# Reshaping a nanobody against a BrnT family toxin

The starting design was a nanobody that met its target, a BrnT family toxin from Pseudomonadota, mainly through its CDR2 and CDR3 loops. All structures and binding effects described here were computed, not measured. Residues are numbered sequentially along each chain, with no antibody numbering scheme.

Target sequence: MDNYLYNHSMRSTFTLTWDEAKRQKTINDRGIDFSDAAIVFAGPTFEFEDVRQHYGECRLICFGLLAGRMVAIGYVQRGEKRHIFSMRKANEREITRYQEQLG

Starting nanobody: QVQLVETGGGLVQAGGSLRLSCAASGRTFSRYAMAWFRQAPGTEREFVALILGAGLAYYADSVKGRFVISRDNDKNMAYLQMNSLKSEDTAIYYCGAARGFSTNEDRAAEYVDYWGQGTQVTVSS

In CDR3, F101 paired its backbone with the target's strand residue E47. Nearby, S102 and T103 hydrogen-bonded to target T45, while R107 and Y111 reached the backbone of target Q101, in a helix. In CDR2, the backbone of G53 and A54 bonded to target E49, and L52 and L56 lay against target C58. Each round mutated the best nanobody so far, called the parent sequence.

## Round 1: Y59L and S102T

Y59, in CDR2, only grazed target M10, and S102 bonded to the backbone of target T45. The predicted effect of Y59L and S102T on binding was roughly neutral, so the parent sequence stayed.

L59 rested on target N7 and made backbone bonds with H8 and M10. T102, which retains a hydroxyl, kept the T45 bond and reached its side chain too. These extra contacts brought no clear benefit.

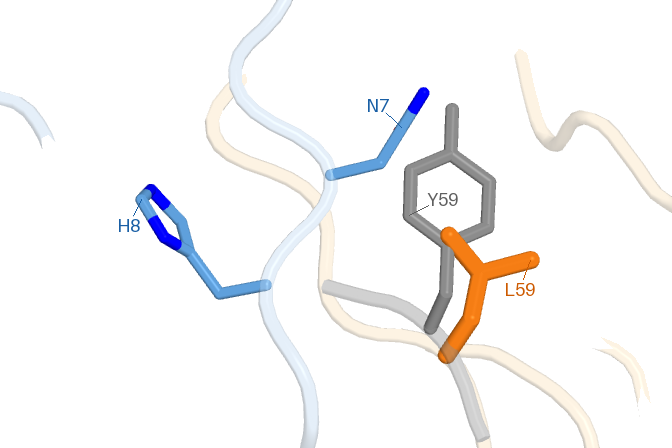
Y59L near target N7 and H8, with the old side chain gray, the new one orange and target residues blue. In every panel, a dashed line is a polar contact in that particular model; the description keeps to bonds found in a majority of the models.

## Round 2: Y58R and R107L

Y58, in CDR2, lay against target M10, and R107 bonded to the backbone of target Q101. With Y58R and R107L, the nanobody likely ranked below the parent sequence as a binder.

The pose shifted, and R58 formed a salt bridge with target E47. Leucine has no side-chain hydrogen-bond donor, and L107 lost steady contact. A looser hold on the helix may have outweighed the new charge pair.

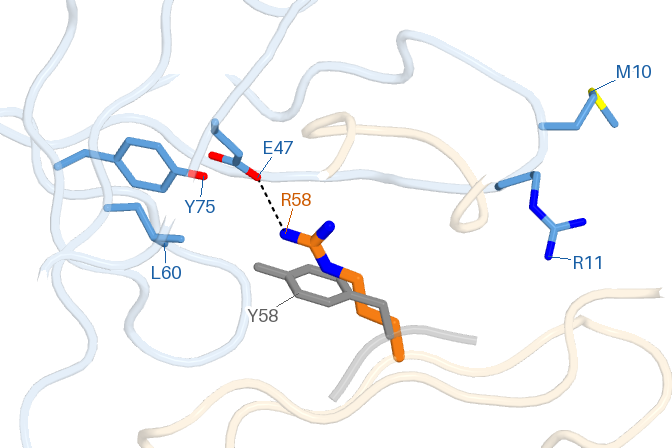
Y58R with target M10, E47 and L60.

## Round 3: R99I and F101M

In CDR3, R99 brushed target F48, while F101 sat among target M10, E47 and L60. Per the model, R99I and F101M probably impaired recognition of the target severely.

No reliable pose emerged, leaving no contacts to interpret. Flexible methionine may be a poor substitute for a flat ring here, though R99I could also be responsible.

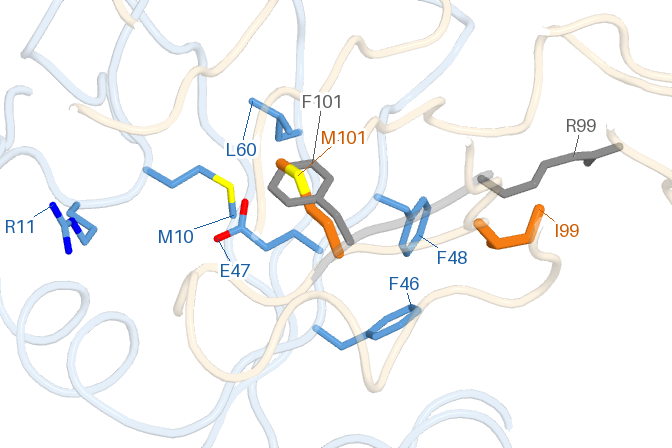
The F101M and R99I sites with target M10, E47, F48 and L60.

## Round 4: Y58P and Y59R

Both tyrosines touched target M10, Y59 only lightly. The Y58P and Y59R variant was predicted to lower affinity.

Neither new residue held a steady contact, and in the shifted pose the nanobody's F47 and E105 also left M10. Proline may have distorted the strand leading out of CDR2, weakening this patch.

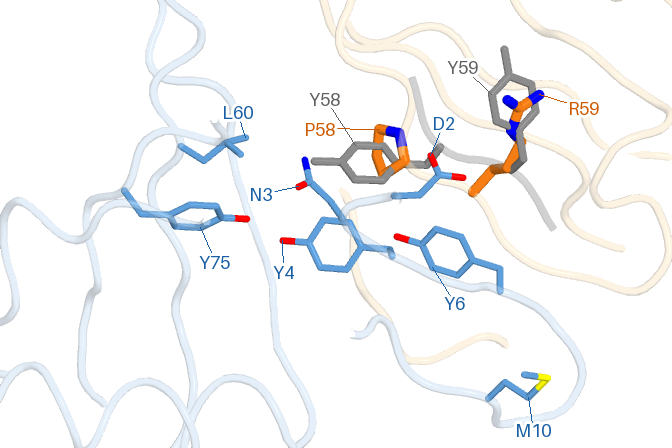
Y58P and Y59R with target Y4, Y6 and M10.

## Round 5: T103N, E105V and Y111Q

In CDR3, T103 bonded to target S9, M10 and T45, E105 lay against S9 and M10, and Y111 touched F46 and Q101. Carrying T103N, E105V and Y111Q, the nanobody was predicted to be a stronger binder, and it became the parent sequence.

The pose shifted. N103 nestled against target Y6, P44 and T45 and hydrogen-bonded with G43 and T45. V105 met target N3, L5 and H8, while Q111 kept contact with F46 and Q101. Asparagine's amide can both donate and accept hydrogen bonds, which plausibly suits this loop's exposed backbone, but no single mutation could be credited.

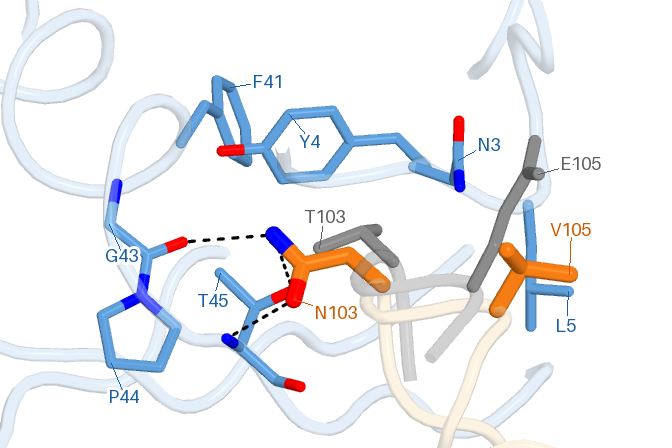
T103N and E105V with target N3, L5, G43, P44 and T45.

## Round 6: N103T and Q111Y

N103 held the target's G43–T45 loop, and Q111 touched F46 and Q101. Restoring the starting residues with N103T and Q111Y seemed, in the model, to hurt binding.

The pose moved, T103 kept only a bond to target T45, and Y111 resumed its original contacts. Since V105 remained, it apparently could not deliver the previous gain alone: N103, Q111 or both mattered.

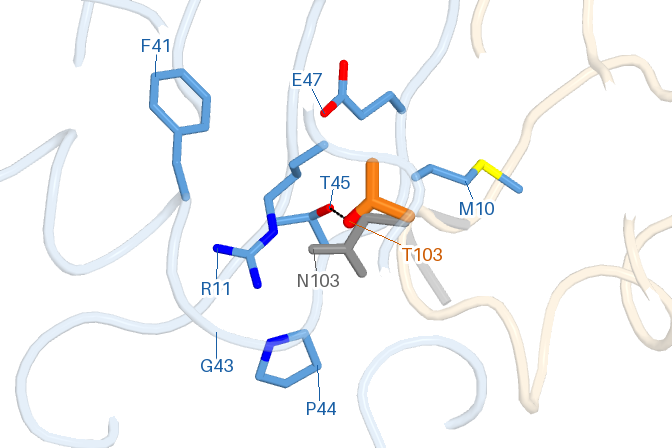
N103T with target G43, P44 and T45.

## Round 7: Y59Q and G100L

Y59 now had no steady contact, and G100, in CDR3, skimmed target F46, E47 and F48. The computed effect of Y59Q and G100L on binding was a large reduction.

Q59 made no steady contact either, while L100 packed against target F46 and F48. That looks favorable, so the contacts do not explain the loss. Perhaps the loop needs glycine's backbone freedom.

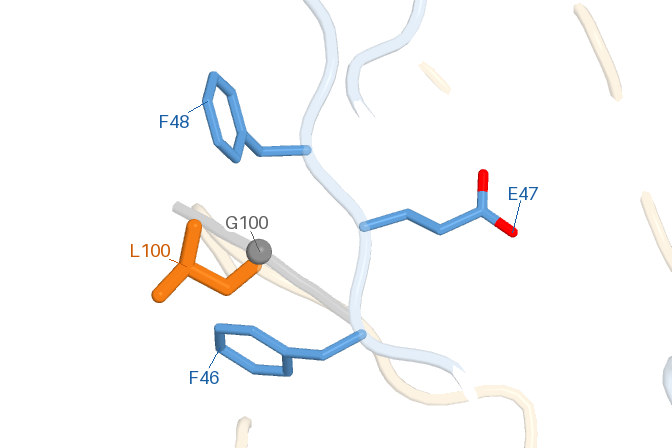
G100L beside target F46, E47 and F48.

## Round 8: Y58W and V105P

Y58 now rested on target L5 and Y6, and V105 had a backbone bond with target N3. With Y58W and V105P, the nanobody was expected to rank below the parent sequence.

In a shifted pose, W58 moved to target M10 and P105 to S9. Both had left their earlier partners near the target's N-terminus, a possible source of the loss.

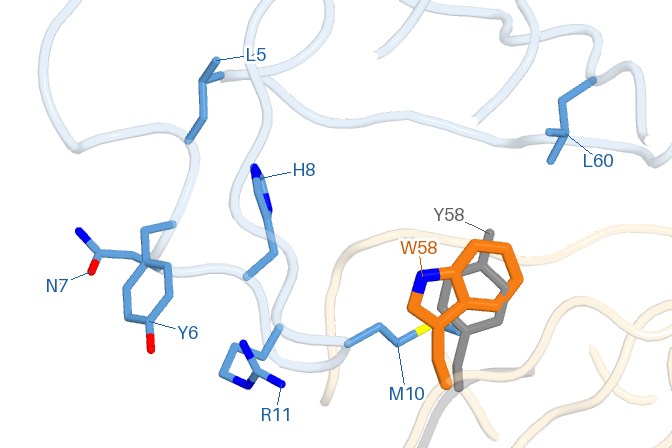
Y58W with target L5, Y6 and M10.

## Round 9: Y58L, Y59L and R107F

Y58 lay on target L5 and Y6, Y59 had no steady partner, and R107 grazed target E100, Q101 and G103. Per the model, Y58L, Y59L and R107F probably impaired recognition badly.

The complex had no trustworthy pose. Y59L had been tolerated in round 1, so suspicion fell more on losing the ring at 58 or the arginine at 107.

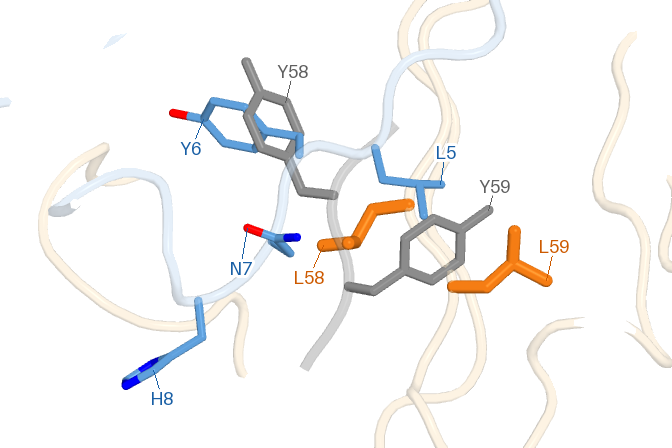
The Y58L and Y59L sites with target L5, Y6, N7 and H8.

## Round 10: Y58A and V105N

Y58 and V105 both leaned on target L5, with V105 also touching N3 and H8. The Y58A and V105N variant came out as affinity-lowering in the prediction.

The pose changed, A58 met target M10, and N105 merely brushed L5 and N7. As in round 8, giving up the parent sequence's fit against the N-terminal stretch may have been costly.

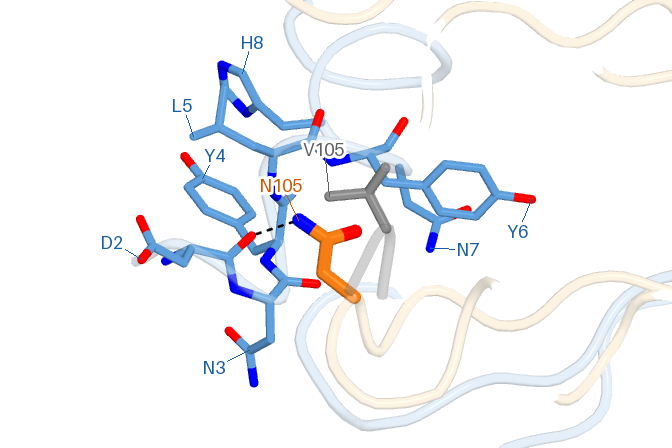
V105N with target N3, L5, N7 and H8.

## Round 11: M34I and A108V

Neither M34, in CDR1, nor A108, in CDR3, touched the target steadily. Carrying M34I and A108V, the nanobody was probably a stronger binder in the model, and both mutations were carried forward.

The pose shifted, and V108 packed against target M10, joined by the nanobody's L50 and F101. R107 regained its bond to the backbone of target Q101. A small hydrophobic cluster around the methionine could explain the gain, although I34, still out of contact, may have helped from within the fold.

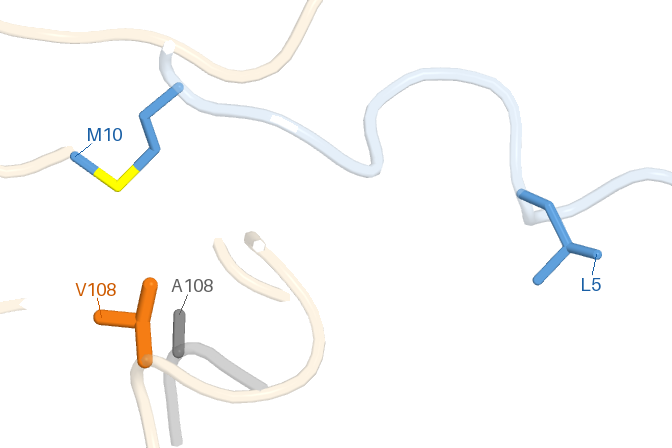
A108V with target L5 and M10.

## Round 12: S30T, N103G and N104Y

S30, in CDR1, grazed target Q53. In CDR3, N103 bonded to target S9, G43 and T45, and N104 brushed H8 and S9. Together, S30T, N103G and N104Y seemed to hurt predicted binding greatly.

T30 remained peripheral. G103 could bond only through its backbone, to target M10 and T45, while Y104 reached A42, G43 and P44. The tyrosine apparently could not make up for the missing asparagine side chain.

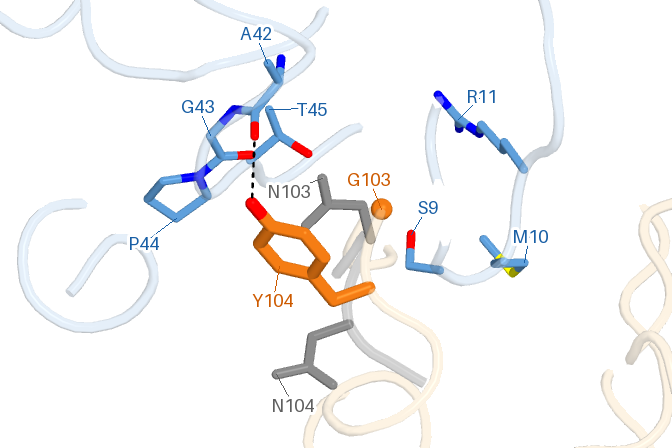
N103G and N104Y with target M10, G43, P44 and T45.

## Round 13: A33P, N103T and Q111Y

A33, in CDR1, had no steady contact, N103 held the target's G43–T45 loop, and Q111 touched target F46. The modelled effect of A33P, N103T and Q111Y was a steep drop in binding.

P33 stayed out of contact, and Y111 met target F46 and Q101. In the altered pose, T103 bonded to target E47 and R82, and L52 and L56 left target C58. This echoed round 6, with proline perhaps adding strain.

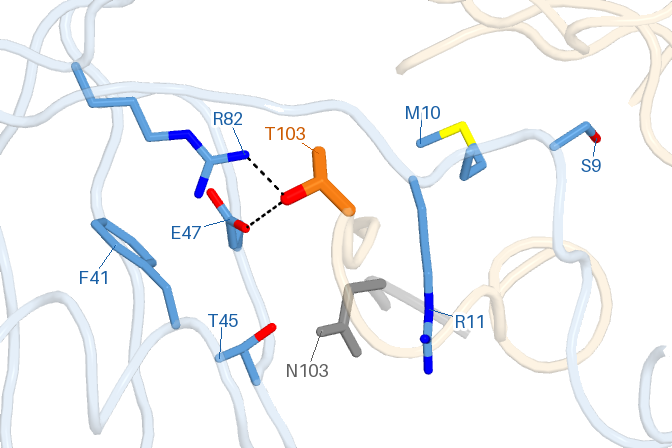
N103T with target T45, E47 and R82.

## Round 14: A54I and N104D

A54, in CDR2, bonded through its backbone to target E49 and touched C58, while N104 skimmed target H8 and S9. With A54I and N104D, the nanobody likely ranked far below the parent sequence in predicted binding.

I54 kept alanine's contacts, and D104 had no steady partner. However, the pose shifted, pulling L52 off target C58 and L60, and L56 off C58. A branched side chain at 54 may have crowded its neighbors away.

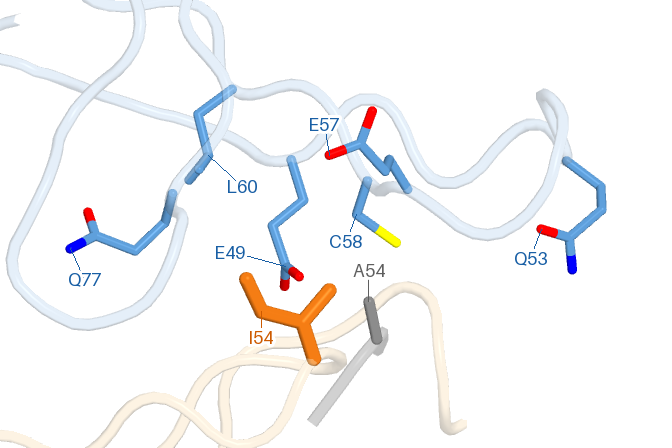
A54I with target E49, C58 and L60.

## Round 15: L50F and F101I

L50, in CDR2, touched target M10, and F101 packed against target M10, E47 and L60. Per the model, L50F and F101I probably impaired recognition sharply.

F50 lost contact, and I101 kept only the backbone pairing with target E47. The pose moved, and L52 and L56 again left target C58. Alongside round 3, this suggested that the ring at 101 matters, though neither round isolated it.

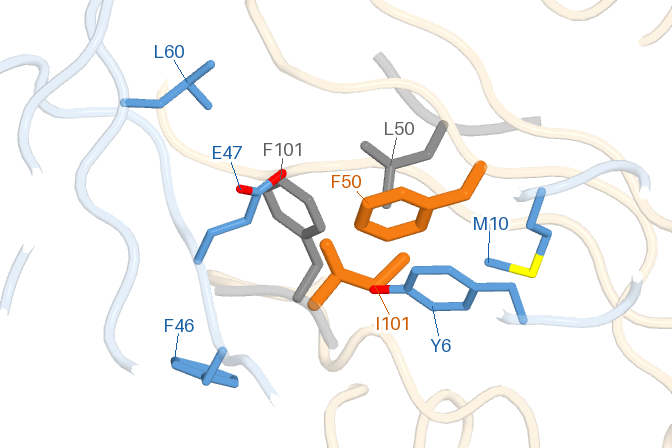
F101I and L50F with target M10, E47 and L60.

## Round 16: A54T, D106Y and R107S

A54 met target E49 and C58, D106 in CDR3 had no steady contact, and R107 held target Q101. The A54T, D106Y and R107S variant was predicted to lower affinity substantially.

T54 added a side-chain bond to target E49, but neither Y106 nor S107 engaged the target. In the shifted pose, L52 left target C58, as it had with I54. Branching at 54 and a side chain too short to reach Q101 were both plausible causes.

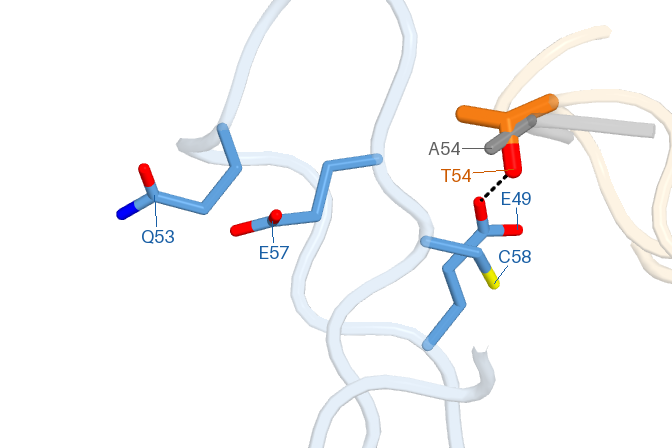
A54T with target E49 and C58.

## Round 17: L52R and N103F

L52 lay on target C58 and L60, and N103 bonded to the target's G43–T45 loop. Carrying L52R and N103F, the nanobody was expected to be a much weaker binder.

No dependable pose was found. One mutation put charge at a hydrophobic contact and the other replaced a hydrogen-bonding amide with a bulky ring, so either might have been disruptive.

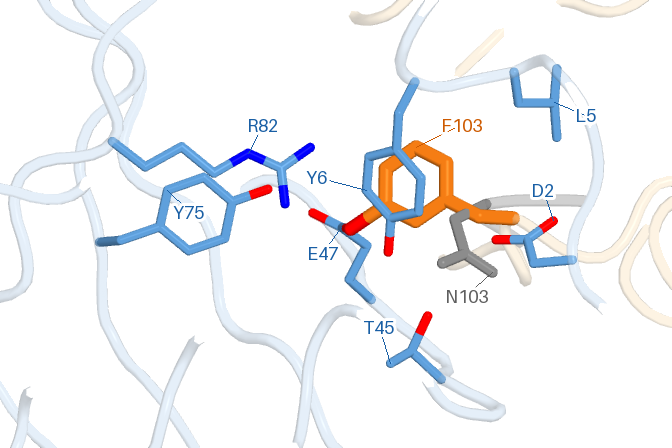
The N103F site with target Y6, T45 and E47.

## Round 18: Y59L and Q111A

Y59 had no steady contact, and Q111 rested on target F46. Y59L and Q111A seemed to help predicted binding, and this variant became the parent sequence.

L59 remained out of contact, A111 still touched target F46, and N104 gained packing against target Y4. A methyl group apparently sufficed beside F46, but these modest changes do not clearly explain the improvement.

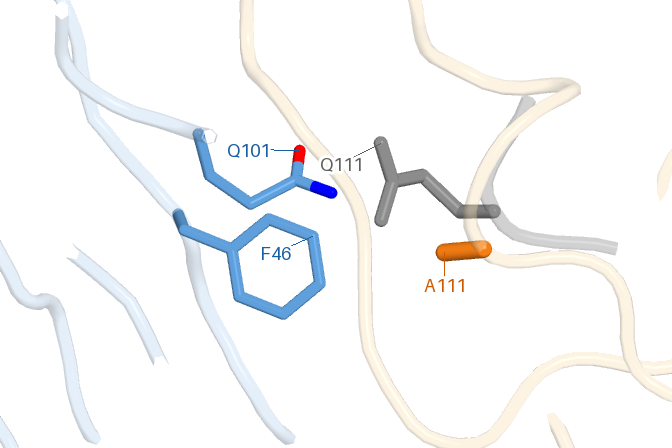
Q111A with target F46 and Q101.

## Round 19: L59R, G100P and V105I

L59 had no steady partner, G100 skimmed target F46 to F48, and V105 now only brushed target N3. The predicted effect of L59R, G100P and V105I on binding was a large reduction.

R59 grazed target M10, P100 packed on F46 and F48, and I105 engaged S9 and M10. Yet the pose shifted, and N103 lost target G43 and P44. As in round 7, replacing glycine may have cost the loop its preferred shape.

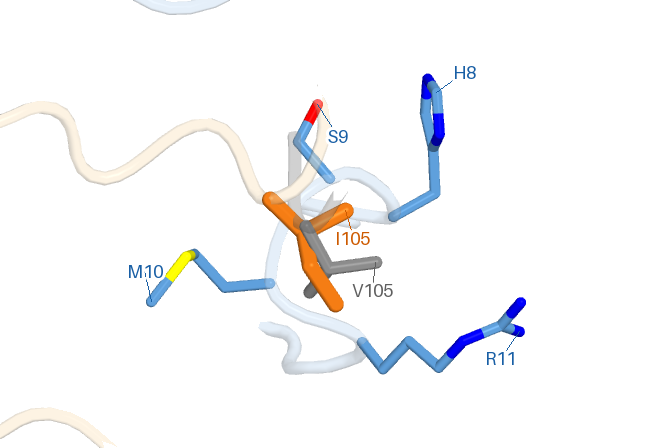
V105I with target S9 and M10, the old nanobody laid onto the new pose.

## The final design

The best design came from round 18 and differed from the start by M34I, Y59L, T103N, E105V, A108V and Y111A. It was predicted to bind far better than the starting nanobody, with a confidently modelled interface.

Final nanobody: QVQLVETGGGLVQAGGSLRLSCAASGRTFSRYAIAWFRQAPGTEREFVALILGAGLAYLADSVKGRFVISRDNDKNMAYLQMNSLKSEDTAIYYCGAARGFSNNVDRVAEAVDYWGQGTQVTVSS

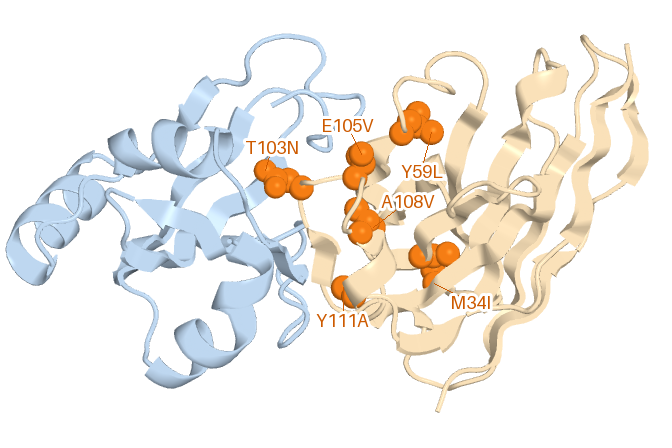
The final complex, with the target pale blue, the nanobody pale orange and side chains that differ from the start as orange spheres.

## What this target wants

The predictions favor a CDR3 that follows the target from G43 to E47: flexible glycine at 100, phenylalanine at 101 against target E47 and L60, and asparagine at 103 bonding to G43 and T45. They also favor arginine at 107, reaching the backbone of target E100 and Q101, and allow a small residue at 111 beside F46.

In CDR2, they favor small G53 and A54, whose backbone meets target E49, flanked by hydrophobic L52 and L56 against L60, C58 and Q77. Y58 and the valines at 105 and 108 belong to the favored combination, although contacts with the target's N-terminal stretch varied between poses.

Variants fared worse in the predictions when they introduced proline, put branched residues at 54, or replaced L52, Y58, G100, F101, N103 or R107. Because mutations always came in groups, these preferences are inferences. New local contacts often accompanied weaker predicted binding, so the predictions favor preserving the fit of both loops over adding any one contact.